Substitutions in a minibinder designed against a DUF1904 protein

The target was a DUF1904 domain-containing protein from Bacillales.

Target sequence: MPYIRFTGFETSLLQKIAVTLVDRFAAIVNIPHEIIKIEKTAIEPILNSPQSVEIQMFQRDQQTHDAIALMIHTLLQEHGCPSAHIYYNLLSPALYYKGGVPLNQIPKKSSAVHS

Starting binder sequence: GLMSAEEIALAEQILIGMLRLLRIEDERLRSSFLRVFRKNASEMSPEDFQQFLWYVLAESEGPPPPEANEVAQLVANGDYEAARDRLREALRRQ

Co-folded model of the target and the binder:
Amino acid sequence: MPYIRFTGFETSLLQKIAVTLVDRFAAIVNIPHEIIKIEKTAIEPILNSPQSVEIQMFQRDQQTHDAIALMIHTLLQEHGCPSAHIYYNLLSPALYYKGGVPLNQIPKKSSAVHS
Amino acid sequence: GLMSAEEIALAEQILIGMLRLLRIEDERLRSSFLRVFRKNASEMSPEDFQQFLWYVLAESEGPPPPEANEVAQLVANGDYEAARDRLREALRRQ
């Protein structure tokens, strides 16, 4: 985590921008560039299938999300892709699992009255 | 509000210990987390540090140990000294 997934893009374009995208994303979110994943989603478009970018990450403030989306839009526009739909898949640490255990175990309601 | 100088010093100790507790063995990745924290710490709120730790936990190879969640909860509550002390105790169990 995080993941940035591209649908409807050529692999060569993604390879060309991937390092720049990751470096700018890391600077906005203040995380290491090494943990940011860039992926291409292979799909067969059937109807009304625009180019799209799904950003999967833990929630930050709106200003951070707006800055990331503007950066991706501007970068894609510079490479001939001005019309991509950009959206988030915001995950909770309580619903992100490694080895069957969530990163954040939400405490159950206290049983203090059962002394 | 931004973290105080005392909170930043404790947060760095917590980060170093968490990287050890989670057994993140990739030296480049550990160094990158420390570098990013040190570069940005003076502009981080406690909430920003809490979010930073979720990305650290997400790089654990397997299930995060229960102690890692306990430390993360203490950080979320602003109890940085308690978080550091809990982490030191967990690391002493070797």

All structures and binding effects described here were inferred by computation, and none was measured.

The first candidate, D48→W in binder helix 3, left predicted affinity essentially unchanged. The aspartate had made no stable target contact, whereas the tryptophan lay against target N30, as did binder M44. The added contact brought no evident benefit, and the starting design remained the current lead.

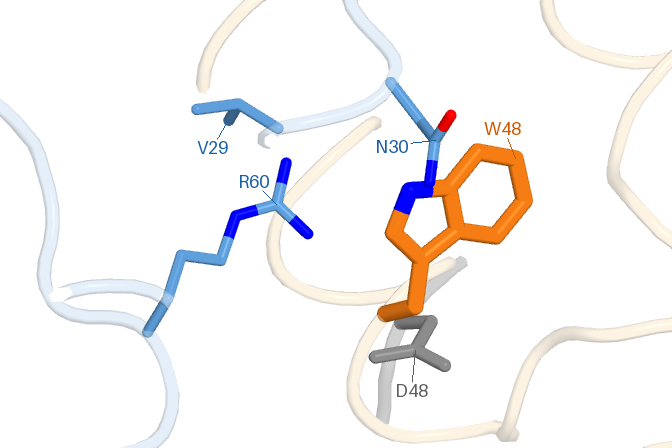
D48→W near target V29, N30 and R60, with the old side chain in gray, the new one in orange and target residues in blue. Here and below, any dashes link polar atoms that lie close in one sampled model; the text follows the consensus of the predictions, so the two can differ.

A72→T, in helix 4, outperformed the starting design in silico. Neither alanine nor threonine engaged the target consistently, so the contacts did not explain the gain. This candidate became the current lead.

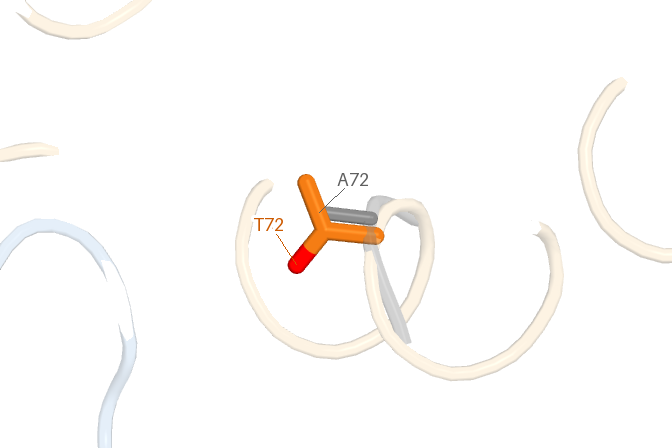
A72→T, with no target residue close enough to be drawn.

With F33→I/L57→I, predicted affinity decreased. In helix 2, F33 had covered target P32 and I35, but the smaller isoleucine reached only P32. Binder position 57 kept its contact with target L103, while binder S32 and W54 lost theirs with P32 and L103, respectively. Binder Q51 and E59 gained hydrogen bonds to the target backbone, and P64 met target K98. Thinner nonpolar packing may have outweighed these additions, although neither substitution could be blamed individually. Both were discarded.

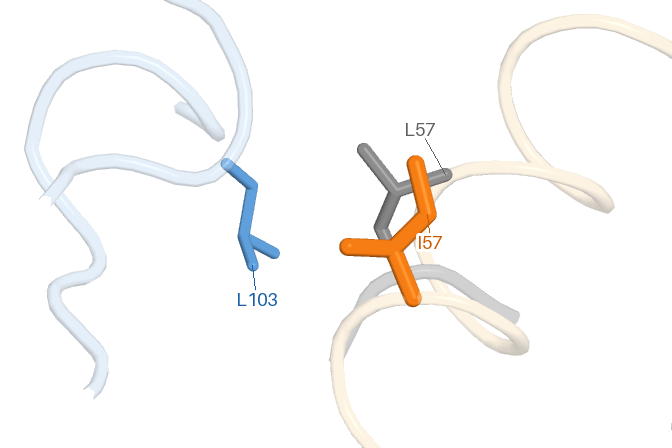
L57→I beside target L103.

The predicted effect of Q51→N/N69→Q was positive. In helix 3, the shorter asparagine still rested against target R60 and added a hydrogen bond to the backbone of target Q59. In helix 4, the longer glutamine exchanged contact with target Q105 for a hydrogen bond to the backbone of P102. Elsewhere, binder D48 formed a salt bridge with target R60, and binder E59 and Q73 bonded to the backbones of target M1 and Q105, respectively. The new amide lengths may have suited the accessible backbone of these loops, but their separate contributions were unresolved. Both joined T72 in the current lead.

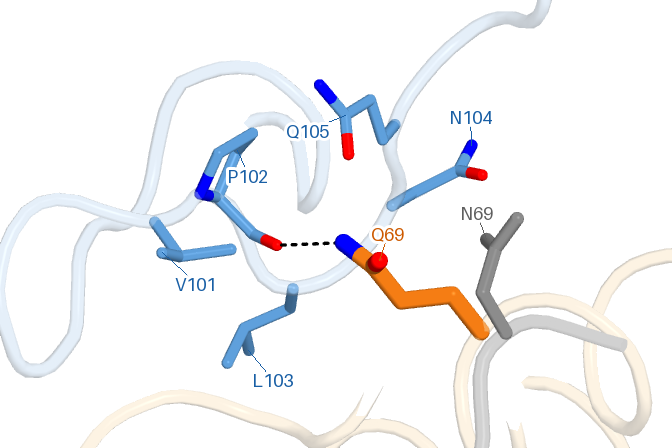
N69→Q beside the target loop from V101 to Q105.

S31→A/F33→W made no appreciable difference in silico. Binder position 31 had no persistent target contact in either form, and tryptophan covered target P32 and I35 as phenylalanine had. Binder L57 and S60 gained hydrogen bonds to target K98, while binder L29 lost contact with I35. The pair was not retained.

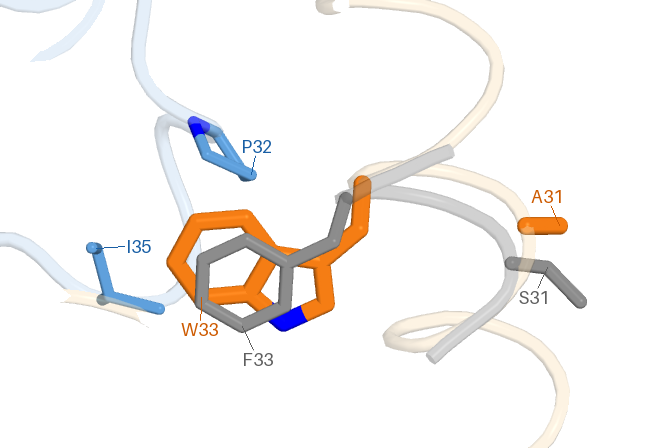
S31→A/F33→W, shown with target P32 and I35.

The S32→Y/Y55→W candidate was far less likely to bind, by the model. Binder Y32 preserved the serine's contact with target P32 and hydrogen bond to E34, and also leaned against E34. In helix 3, Y55 had nestled among target M1, P2, I31, I35 and F58 while hydrogen bonding to the F58 backbone. Tryptophan lost that bond and the contacts with M1 and P2, reaching target V29 and M57 instead. Binder V36 also parted from target N30, although L57 gained a backbone bond to target K98. A bulkier ring without the tyrosine hydroxyl plausibly fitted this site poorly, but a cost from Y32 could not be excluded. Neither substitution was kept.

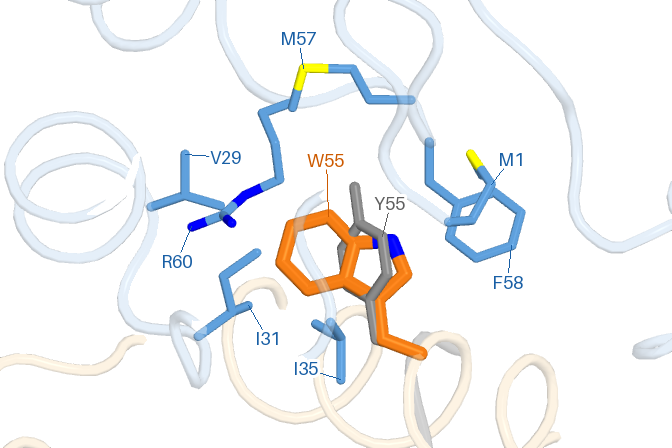
Y55→W among target M1, V29, I31, I35, M57, F58 and R60.

For E7→D/P46→A, the predicted effect was neutral. These positions, in helices 1 and 3, had no lasting target contact before or after substitution, and the current lead stood.

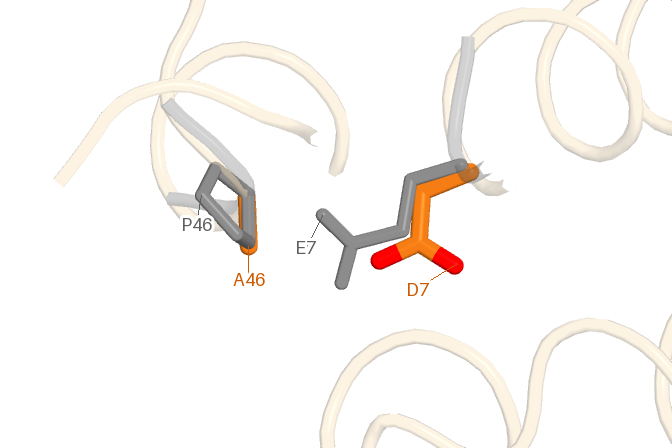
E7→D/P46→A, with no target residue near enough to be shown.

F52→E/E59→Y, both in helix 3, underperformed the current lead in silico and was set aside. Glutamate abandoned the hydrophobic contact that F52 had made with target I31. Binder Y59 still engaged target M1 and I35, with additional contacts, but offered only a neutral hydrogen bond to K37 where E59 had formed a salt bridge. Binder N51 lost its bond to the target Q59 backbone, while N40 gained one to target N30. The loss of nonpolar cover, of charge pairing, or of both could have accounted for the decline.

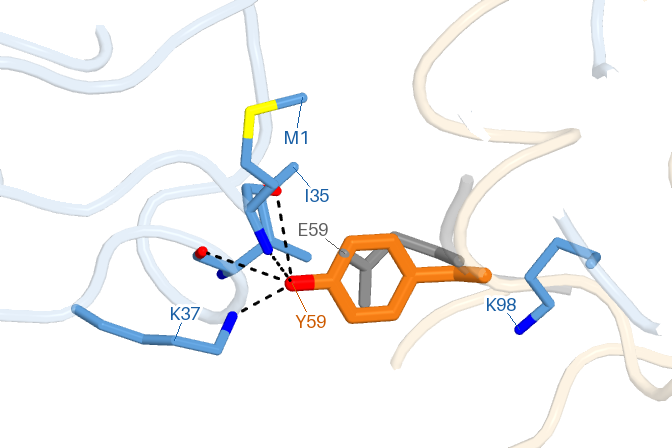
E59→Y with target M1, I35, K37 and K98.

Predicted affinity held steady with E61→D, in the loop after helix 3. The substitution preserved the charge at a position where neither side chain maintained a target contact, and it was not adopted.

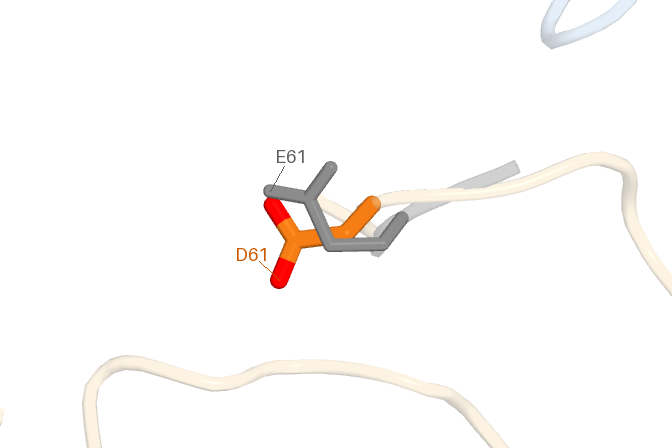
E61→D, with no target residue within drawing range.

E12→D, in helix 1, performed on a par with the current lead in silico and did not replace it. Neither acidic residue engaged the target steadily. Binder L29 lost contact with target I35, apparently at little cost.

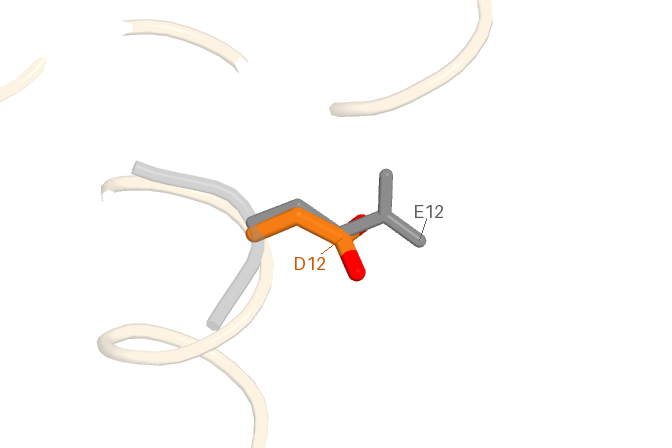
E12→D, with no target residue close enough to appear.

The L57→M candidate was about as likely to bind as the current lead, by the model. Methionine, also flexible and nonpolar, preserved the leucine's contact with target L103. Target R60 gained a hydrogen bond from binder N51 but lost its salt bridge with D48, and binder L29 and A58 drew away from target I35 and F58, respectively. Leucine was retained.

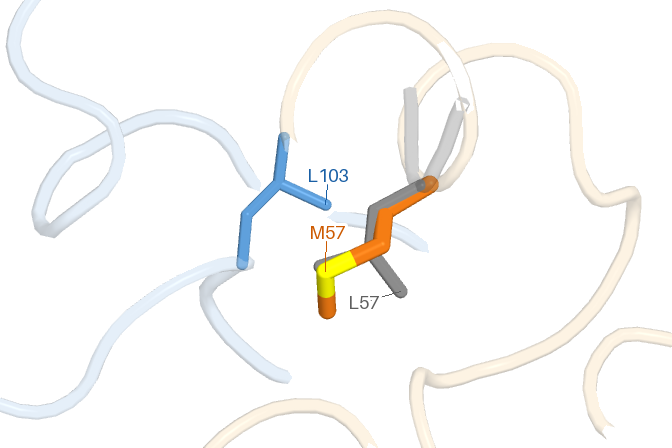
L57→M beside target L103.

F33→W on its own had no clear predicted effect and was not carried forward. The indole again spanned target P32 and I35, with the same shifts at target K98 and binder L29 seen alongside S31→A. Either aromatic ring thus appeared adequate for this nonpolar patch.

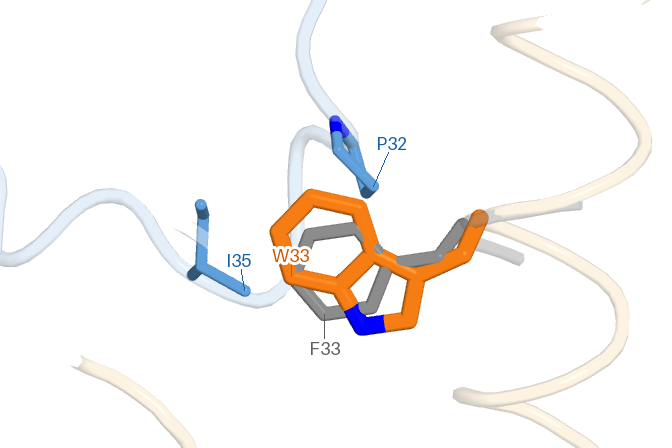
F33→W against target P32 and I35.

With L29→V/F52→L, predicted affinity stayed about level. The shorter valine only grazed target E34 and I35, whereas L52 maintained the phenylalanine's contact with target I31. Target E34 traded its hydrogen bond with binder S32 for a salt bridge with binder R35. Position 52 therefore seemed to accept an aliphatic side chain as well as a ring, but the current lead was unchanged.

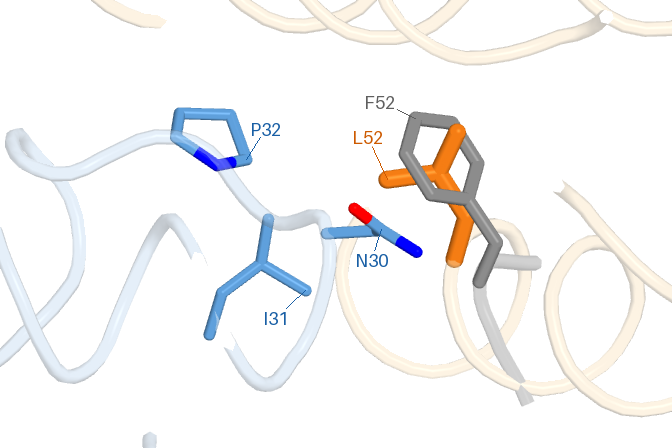
F52→L near target N30, I31 and P32.

D48→E/W54→F neither outperformed nor underperformed the current lead in silico. Glutamate kept the salt bridge with target R60 and also lay along that residue. Phenylalanine met the same target residues as W54, namely F58, P93, L103 and N104, suggesting that a smaller ring sufficed on this largely hydrophobic surface. The pair was not taken further.

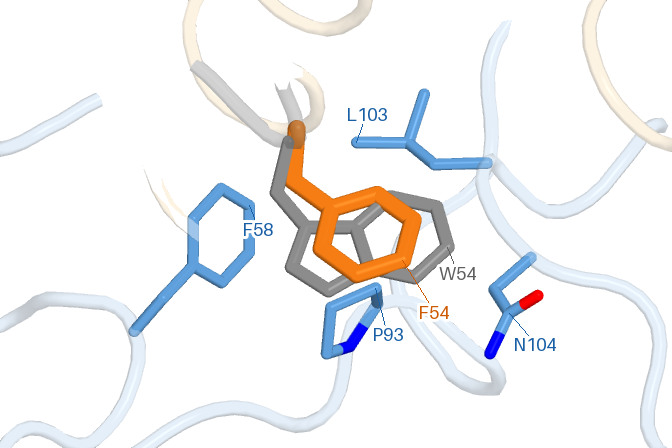
W54→F with target F58, P93, L103 and N104.

The predicted effect of R35→A/A58→Y was negative. Binder R35 had only brushed target E34, and alanine made no stable contact. Binder A58 had sat against target F58 and Y96, with its backbone bonded to K98. Tyrosine kept the Y96 and K98 interactions but left F58, contacting target L103 and M1 and bonding to the M1 backbone. Binder E59 lost its own bond to that backbone, P63 left target G99, and Q73 lost its bond to target Q105, while L57 gained one to K98. Crowding by the large ring was a plausible cause, although the loss of the arginine was not tested separately. Both substitutions were dropped.

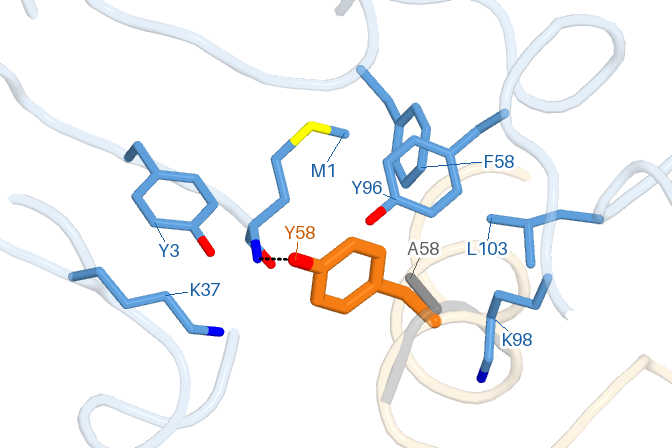
A58→Y surrounded by target M1, Y3, K37, F58, Y96, K98 and L103.

E81→A, in helix 5, left the modelled likelihood of binding much as it was and was not kept. Neither residue had a sustained target contact. Binder Q69 gained a hydrogen bond to target Q105 as Q73 lost its bond to that residue's backbone.

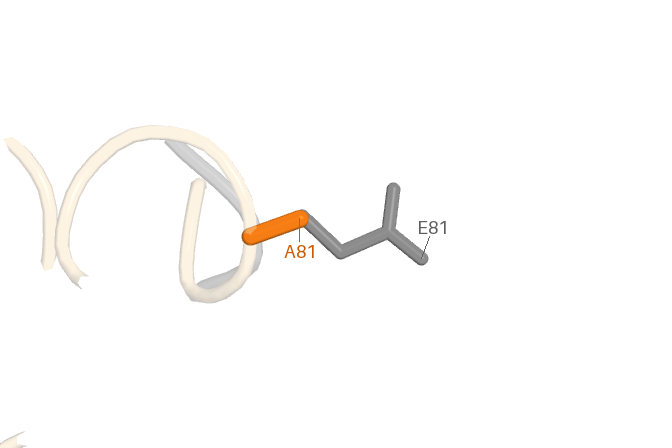
E81→A, with no target residue near enough to be drawn.

The best design overall carried Q51→N/N69→Q/A72→T. It far outperformed the starting design in silico, and its interface was predicted with confidence.

Final binder sequence: GLMSAEEIALAEQILIGMLRLLRIEDERLRSSFLRVFRKNASEMSPEDFQNFLWYVLAESEGPPPPEAQEVTQLVANGDYEAARDRLREALRRQ

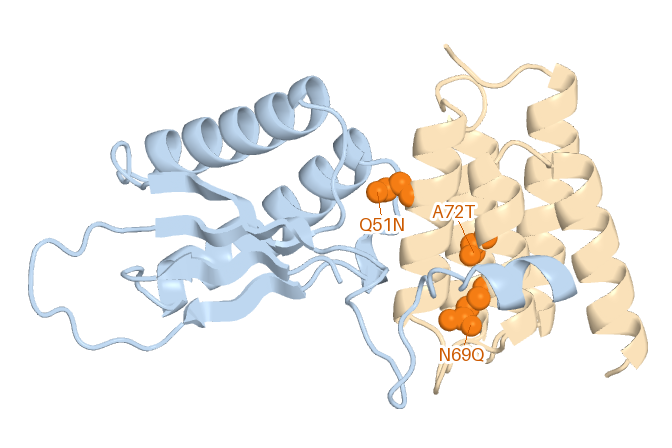
The whole final complex, with the target in pale blue, the binder in pale orange and the side chains changed by Q51→N/N69→Q/A72→T as orange spheres.

Taken together, the predictions favored a nonpolar interface centered on binder helices 2 and 3. Its preferred features were an aromatic residue at position 33 over target P32 and I35, a hydrophobic one at 52 against target I31, a ring at 54 against target F58, P93 and L103, and leucine or methionine at 57 beside L103. Tyrosine at 55 and a small side chain at 58 appeared to suit the surface around target F58. Binder V36 against target N30 to P32, and P63 and P64 along the target's G99 to L103 loop, extended the packing but were never varied.

Around this core, the model favored an acidic residue at binder position 59 facing target K37, and the amides N51 and Q69 reaching target backbone. Either acid at 48 paired with target R60, although that bridge seemed dispensable, and T72 was preferred for reasons the contacts did not reveal. The predictions argued against greater bulk at 32 and 55, isoleucine at 33 and 57, charge at 52 with tyrosine at 59, and alanine at 35 with tyrosine at 58, each of these having been tested only as a pair.